# Mutating a helical minibinder against an LprI-like domain

The starting design was a 63-residue minibinder with three helices, set against a helical surface of a bacterial lysozyme inhibitor LprI-like N-terminal domain-containing protein.

Target sequence: MKHILLVVSICFFSLTYSQNQAELEKVAYSEYLQSDKELKSLFNSILKGHNENPEFSKRLKQSQELWLGFRNFELESRFPNSEVNRSSNNNYGICESMFLTEFTLDRIKYFNTWFNDTTTEPCN

Starting design: MDIAELLKALLKEFRRSTNKRVKRKVRKAMKEISNAAAGDDNEKVIEILKKALEIMKEDEEKQ

Folding the sequences together gives this model.
Amino acid sequence: MKHILLVVSICFFSLTYSQNQAELEKVAYSEYLQSDKELKSLFNSILKGHNENPEFSKRLKQSQELWLGFRNFELESRFPNSEVNRSSNNNYGICESMFLTEFTLDRIKYFNTWFNDTTTEPCN
Amino acid sequence: MDIAELLKALLKEFRRSTNKRVKRKVRKAMKEISNAAAGDDNEKVIEILKKALEIMKEDEEKQ
């Protein structure tokens, strides 16, 4: 009985330790999902602000679709096998999620500079 | 504060910062954190997280 309890305790402790990588991956991936949600919300608000100009909206949608594809290809170039190496919960690795977050925040900044902060754009 | 909370705090400060040199140091630290976590070296993970947070907090105080 004493040896069985010891073995169970050791196994339980080992399982607890292995959760730290998964927990960190979940945290980083959640930050990426939040940044992507923010980008989508900002993009939709820009489209609403230009709803009387359908040609502008069409071209902006096309640009955004190409940019989303570019983000994915850049991820695959920087982190080969990122898609194959996703966790059982579909989380990217910690560094992959951080890359996606930074890339997404740069696009958010690009839109904010273009549409919300004209003081830094001499030709905008 | 557990490692998940430390990482959340670090990512929040990383998002705030505009200092390219500091952000480069933190990116390098995140790679080391990923390697240490894969090797189950939790003491090293915590150590690197705390050091990276100190770097980010010092950057904030200079602004």

Helix 1 supplied most of the interface. Its I3, A4, L7, K8 and L11 lay along the target's E23, L24, V27 and E31, while F14 rested against the target's M98 and E102. R15 formed a salt bridge with the target's E38 and leaned on L105. From helix 2, R27 paired with the target's E102, M30 met M98, and A37 met Q21. In helix 3, N42 touched the target's Y17 and hydrogen-bonded to N20.

All structures and effects on binding described here were computed, not measured, and may be mistaken.

## Round 1: A38K

In the A38K variant, recognition of the target was predicted to be better. In helix 2, alanine and lysine alike only grazed the target's Q21. A positive charge may have suited this glutamate-rich target, but no new contact explained the gain. The variant became the working design.

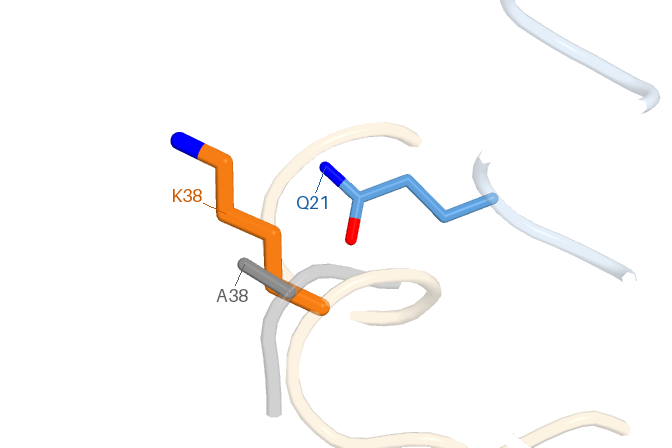
A38K beside the target's Q21, with the old side chain gray, the new one orange and target residues blue. Throughout, dashed lines are the polar contacts of just the one model drawn; the text follows the consensus of the predictions, so the two can differ.

## Round 2: L11D

When L11D was applied, contact with the target was expected to weaken sharply. The helix 1 leucine had rested on the target's A28 and E31, and with aspartate the binder could not be placed reliably. Trading a hydrophobic side chain for an acid beside a glutamate probably cost packing and added repulsion. L11 was kept.

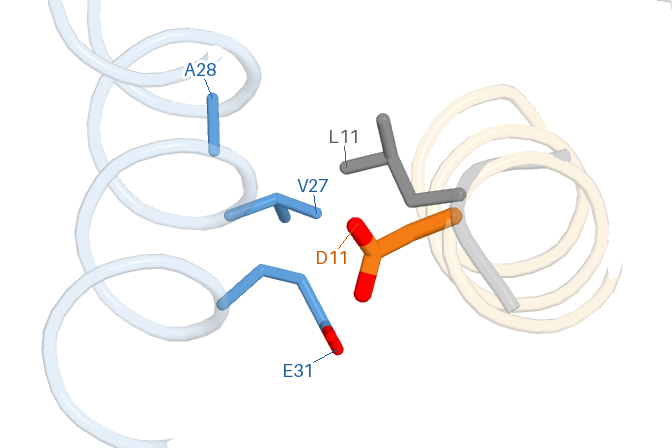
L11D laid onto the earlier design's pose, with the target's V27, A28 and E31.

## Round 3: K38T

With K38T in place, predicted binding fell steeply. Lysine had only brushed the target's Q21, yet the threonine variant had no dependable pose. Threonine removes the charge and is a poorer helix former than lysine or alanine, which may have mattered more than the contact. K38 stayed.

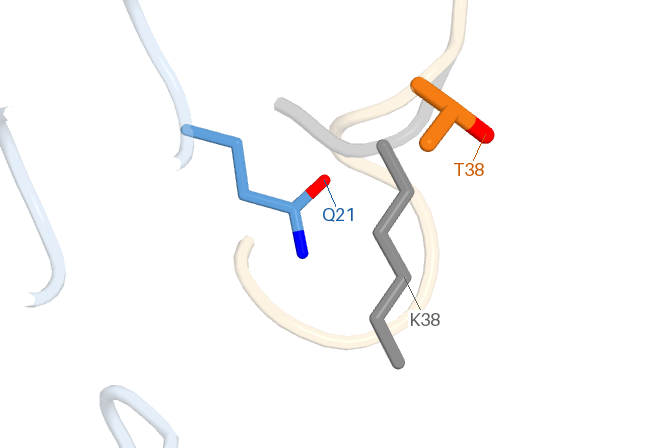
K38T laid onto the earlier design's pose, with the target's Q21.

## Round 4: F14N and M30V

Next to the working design, the variant with F14N and M30V was predicted to bind better. In helix 1, a ring lying on the target's M98 and E102 gave way to a small amide that hydrogen-bonded to E102. In helix 2, valine kept methionine's contact with the target's M98. The binder's K12 also gained packing and a salt bridge with the target's E31, plus a hydrogen bond to Q34. Smaller side chains may have let the helices settle more favorably, though neither mutation could be credited alone. Both were carried forward.

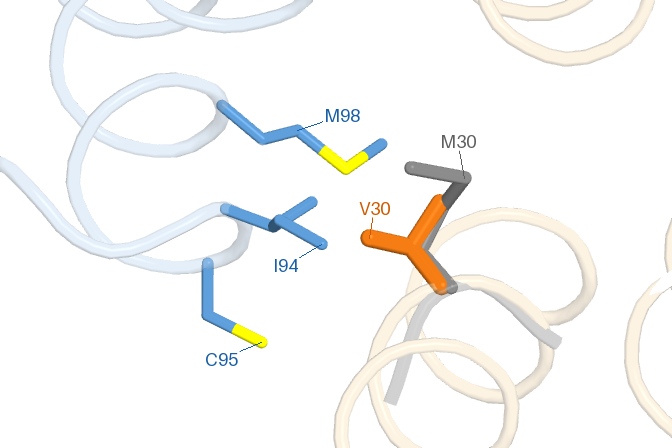
M30V with the target's I94, C95 and M98.

## Round 5: A37R and K38Y

It would seem that A37R and K38Y left predicted affinity much lower. The original helix 2 residues had lightly touched the target's L24 and Q21, respectively, whereas neither replacement held a steady contact. The binder's K12 also lost its hydrogen bond to the target's Q34. Added bulk may have fitted poorly here, and both mutations were discarded.

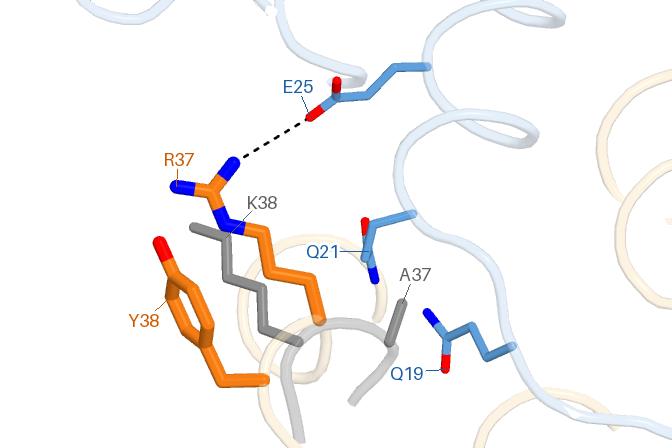
A37R and K38Y with the target's Q19, Q21 and E25, the old binder laid onto the new pose.

## Round 6: K12R

In the K12R variant, modelled recognition of the target improved. This helix 1 position kept its packing and salt bridge with the target's E31 but gave up the hydrogen bond to Q34. Arginine's broad guanidinium group can engage a carboxylate through two nitrogens, so a better ion pair may have outweighed the loss. R12 joined the working design.

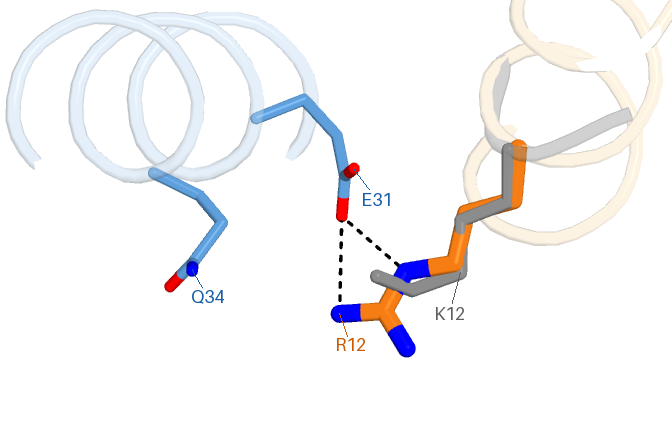
K12R with the target's E31 and Q34.

## Round 7: S34A and N42S

When S34A and N42S were applied, contact with the target was expected to weaken greatly. In helix 2, alanine sat against the target's I94 just as serine had. In helix 3, asparagine had rested on the target's Y17, but the shorter serine only skimmed N20. The binder's K23 lost a salt bridge to the target's E102, while R27 gained one and R15 paired with E31. The local changes cast more suspicion on N42S, without isolating it. Neither mutation was kept.

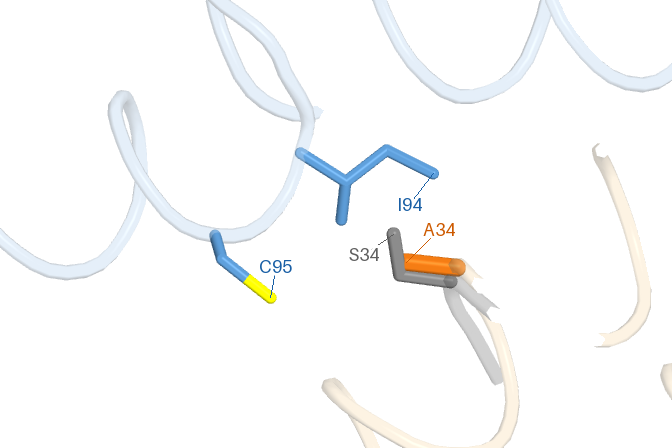
S34A with the target's I94 and C95.

## Round 8: N14Y

With N14Y in place, predicted binding dropped a long way. Tyrosine still hydrogen-bonded to the target's E102 and added packing on M98 and E102, and the binder's V30 reached the target's I94. However, R12 lost both its packing and its salt bridge with the target's E31, and R27 left M98. The ring perhaps displaced helix 1, which fitted with R12's predecessor having gained E31 when phenylalanine was removed. N14 remained.

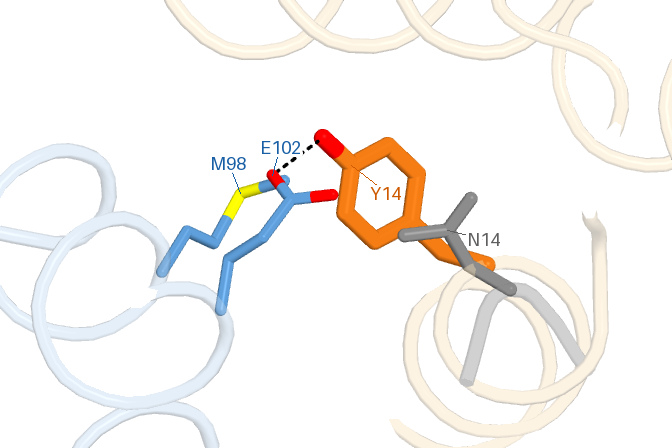
N14Y with the target's M98 and E102.

## Round 9: R15E

Next to the working design, the R15E variant was predicted to bind far worse. Reversing this helix 1 charge removed the salt bridge to the target's E38 and put an acid near E31. Glutamate lay against the target's T101 and L105, but the binder's K23 lost its pairing with E102. Repulsion had probably replaced attraction, and R15 was retained.

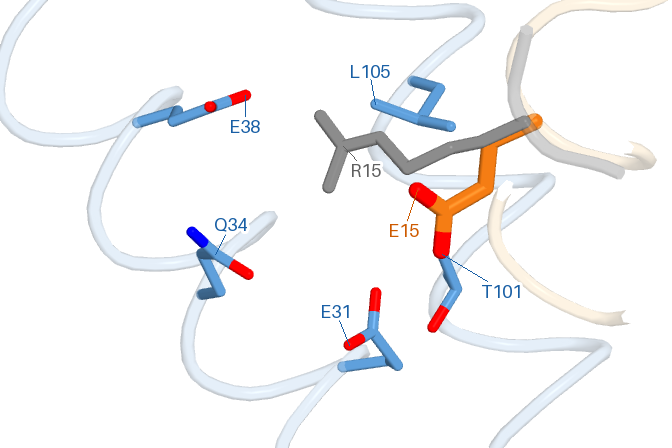
R15E with the target's E31, Q34, E38, T101 and L105.

## Round 10: R15L

It would seem that R15L left computed affinity far lower. Leucine nestled against the target's T101, E102 and L105 but could not pair with E38. The binder's R27 gained a salt bridge to E102, while L11 lost contact with the target's E31. Since even a neutral replacement fared badly, arginine's positive charge appeared valuable in itself. The working design was unchanged.

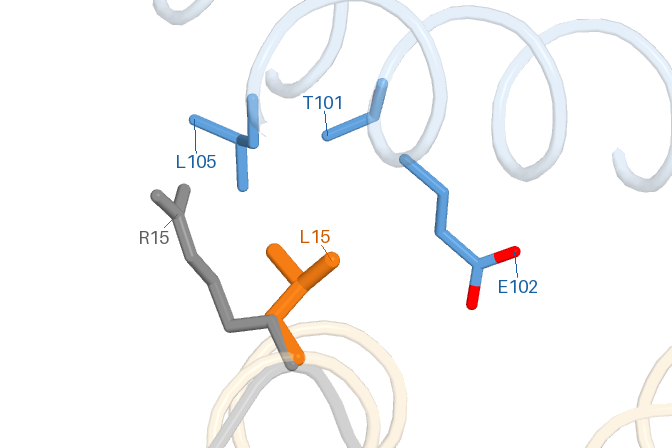
R15L with the target's T101, E102 and L105, the old binder laid onto the new pose.

## Round 11: L11I and A37S

In the variant with L11I and A37S, recognition was predicted to be much poorer. Isoleucine, which branches closer to the backbone, kept the target's A28 and E31 but lost leucine's contact with M98. Serine turned position 37's packing on the target's Q21 into a hydrogen bond. The binder's N14 moved against M98, and R27 replaced K23 as the partner of the target's E102. Either altered shape or added polarity could have been responsible, and both mutations were dropped.

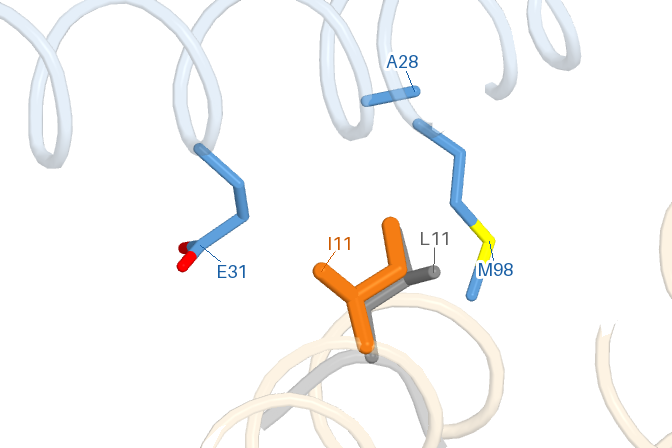
L11I with the target's A28, E31 and M98.

## Round 12: K23F

When K23F was applied, contact with the target was expected to weaken severely. The helix 2 lysine had formed a salt bridge with the target's E102, and the phenylalanine variant yielded no trustworthy pose. An uncharged ring cannot supply that ion pair, which probably contributed. K23 stayed.

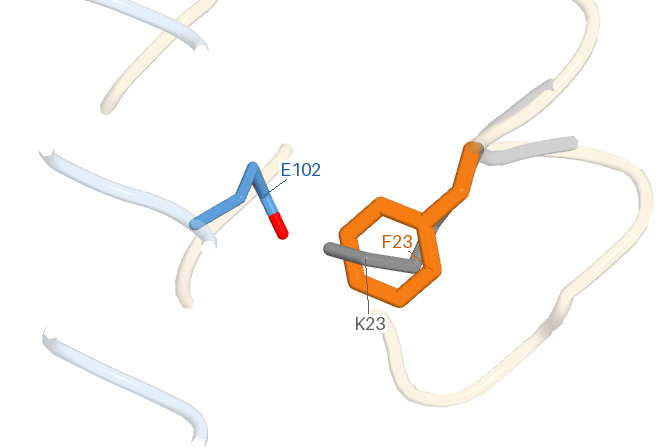
K23F laid onto the earlier design's pose, with the target's E102.

## Round 13: N14D

With N14D in place, predicted binding fell heavily. Aspartate matches asparagine in size but lacks its hydrogen-bond donor, and it lay against the target's M98 instead of bonding to E102. The binder's K23 also lost E102, despite new salt bridges from R27 to that residue and from R15 to the target's E31. Together with the tyrosine result, this suggested that position 14 suited a small, neutral donor. N14 was kept.

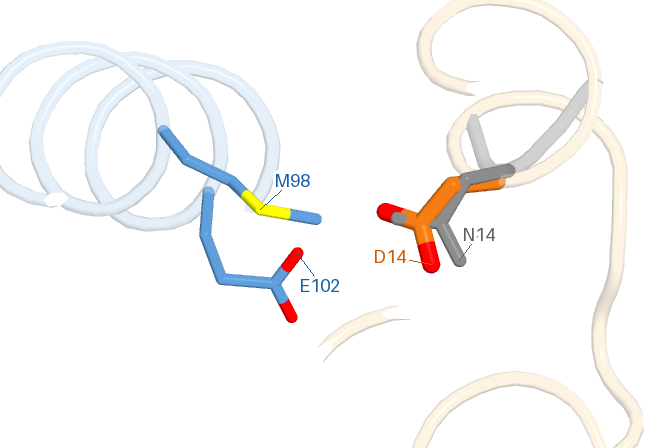
N14D with the target's M98 and E102.

## Round 14: A4P and V45I

Next to the working design, the variant with A4P and V45I was predicted to bind better. Proline, often well tolerated in a helix's first turn, moved position 4's contact from the target's E23 to the hydrophobic L24. The binder's D2 no longer sat close to E23, which may have eased repulsion. In helix 3, valine had grazed the target's L24, whereas isoleucine made no lasting contact. Their contributions could not be separated, and both entered the working design.

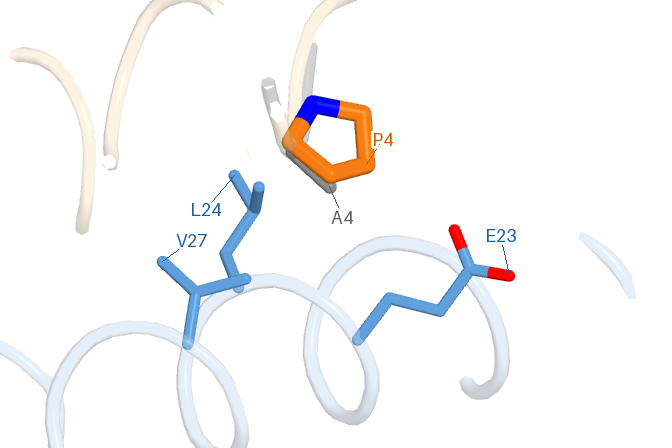
A4P with the target's E23, L24 and V27.

## Round 15: R15Y and I33T

It would seem that R15Y and I33T left predicted affinity lower. Tyrosine spread across the target's M98, T101, E102 and L105 but forfeited the salt bridge to E38. In helix 2, threonine brushed the target's L24 as isoleucine had. The binder's L11 lost the target's E31, and the loop residue D40 lost Y17. Broader packing apparently did not make up for the charge, although I33T may have shared the blame. Neither was adopted.

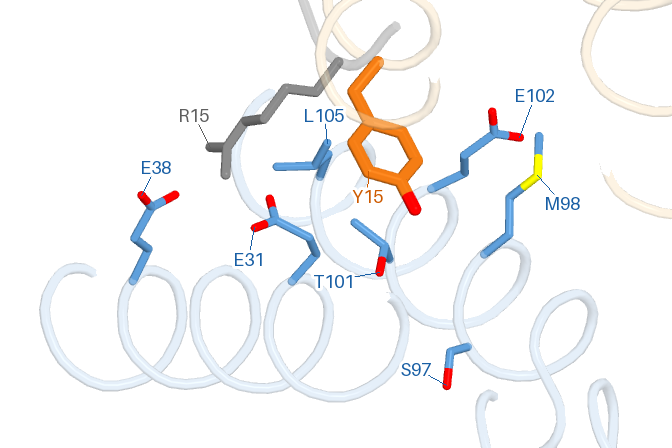
R15Y with the target's E31, E38, S97, M98, T101, E102 and L105.

## Round 16: V26I and I46R

In the variant with V26I and I46R, predicted recognition was essentially intact. Position 26 in helix 2 stayed in marginal contact with the target's M98, and position 46 in helix 3 had no steady partner before or after. The binder's R27 gained a salt bridge to the target's E102 and I45 reached L24, while D40 left Y17. These shifts may have cancelled out, and the working design stood.

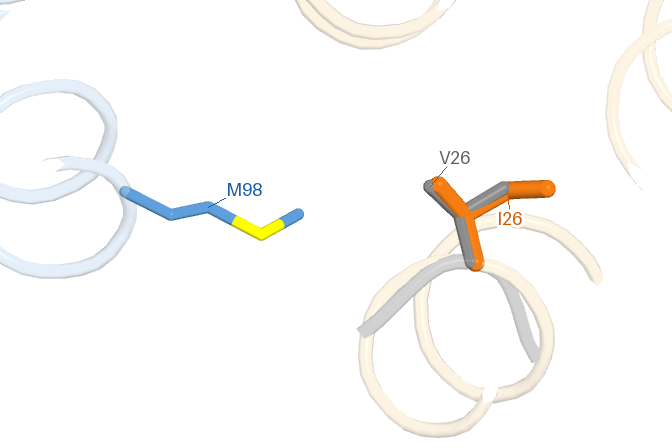
V26I with the target's M98.

## Round 17: R15D and A37L

When R15D and A37L were applied, contact with the target was expected to weaken. Aspartate gave up the target's E38 and L105 and hydrogen-bonded to S30 and Q34. Leucine exchanged alanine's packing on the target's Q21 for glancing contacts with Y17, N20, Q21 and L24. The whole pose shifted: the binder's I3 and P4 left the target's L24 for N20 and Q19, respectively, and L7 left V27 and gained N20. Charge reversal, added bulk or both may have drawn helix 1 off its hydrophobic footing. Both mutations were set aside.

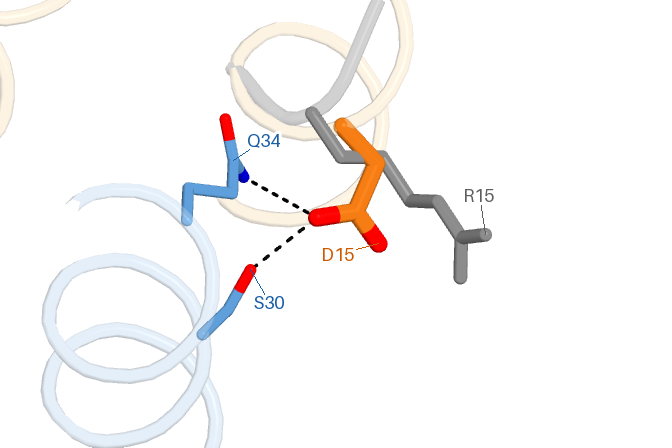
R15D with the target's S30 and Q34, the old binder laid onto the new pose.

## Round 18: S34A

With S34A in place, predicted binding stayed about level. Both side chains rested on the target's I94, so the hydroxyl seemed dispensable. This pointed toward N42S as the liability in round 7, although the working design had changed since then. S34 was left in place.

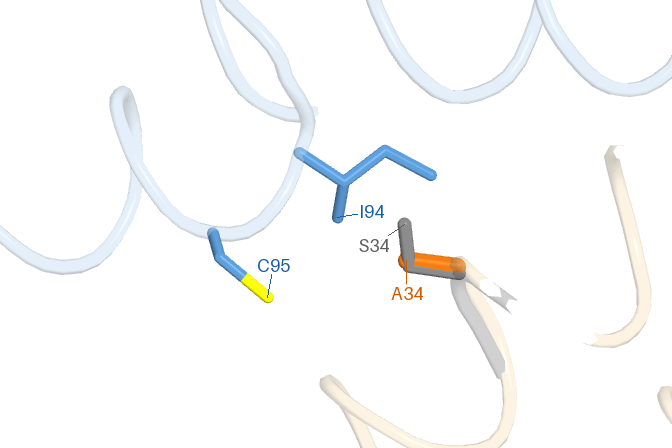
S34A with the target's I94 and C95.

## Round 19: P4V and R15L

Next to the working design, the variant with P4V and R15L was predicted to bind far worse. Valine moved position 4 from the target's L24 to E23 and V27, and leucine again traded the E38 salt bridge for packing on T101, E102 and L105. The binder's V30 took over the target's I94 from S34. R15L alone had caused a large predicted loss in round 10, so little could be concluded about P4V. Neither was retained.

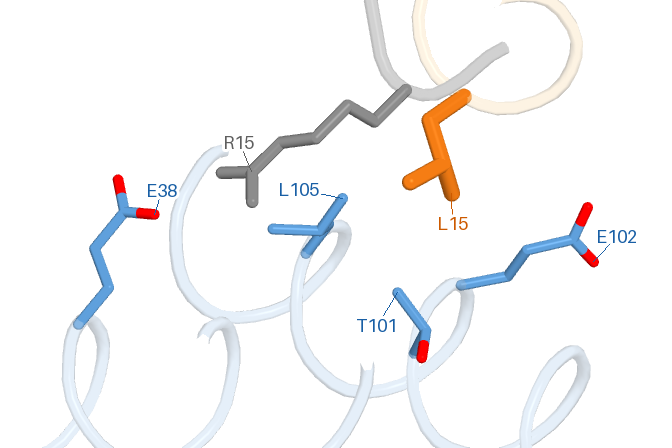
R15L with the target's E38, T101, E102 and L105.

## What the target wants from a binder

The best design came from round 14 and carried A4P, K12R, F14N, M30V, A38K and V45I. It was predicted to bind far better than the starting design, with a confidently modelled interface.

Final design: MDIPELLKALLRENRRSTNKRVKRKVRKAVKEISNAAKGDDNEKIIEILKKALEIMKEDEEKQ

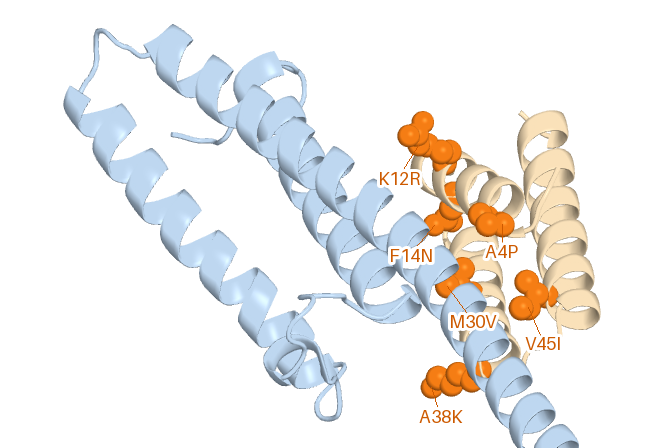
The final complex, with the target pale blue, the binder pale orange and side chains that differ from the start as orange spheres.

The predictions favored a hydrophobic strip on helix 1, with I3, P4 and L7 covering the target's L24, L7 also meeting V27, and L11 spanning A28, E31 and M98. They also favored positive partners for the target's glutamates: R12 for E31, R15 for E38 and K23 for E102. Position 14 did best with a small, neutral amide bonding to E102.

Along helix 2, compact V30, S34 and A37 met the target's M98, I94 and Q21, while R27 and K31 lay against M98 and C95. Alanine served about as well as serine at position 34, and lysine was preferred at 38 for reasons the contacts did not reveal. The binder's D40 and N42 completed the interface at the target's Y17 and N20.

The predictions argued against acids at binder positions 11, 14 and 15, aromatic rings at 14 and 23, and threonine at 38. Replacing A37 or N42 also looked risky, though these were changed only alongside other residues. Above all, the predictions favored keeping the salt bridges to this acidic surface over trading them for extra packing.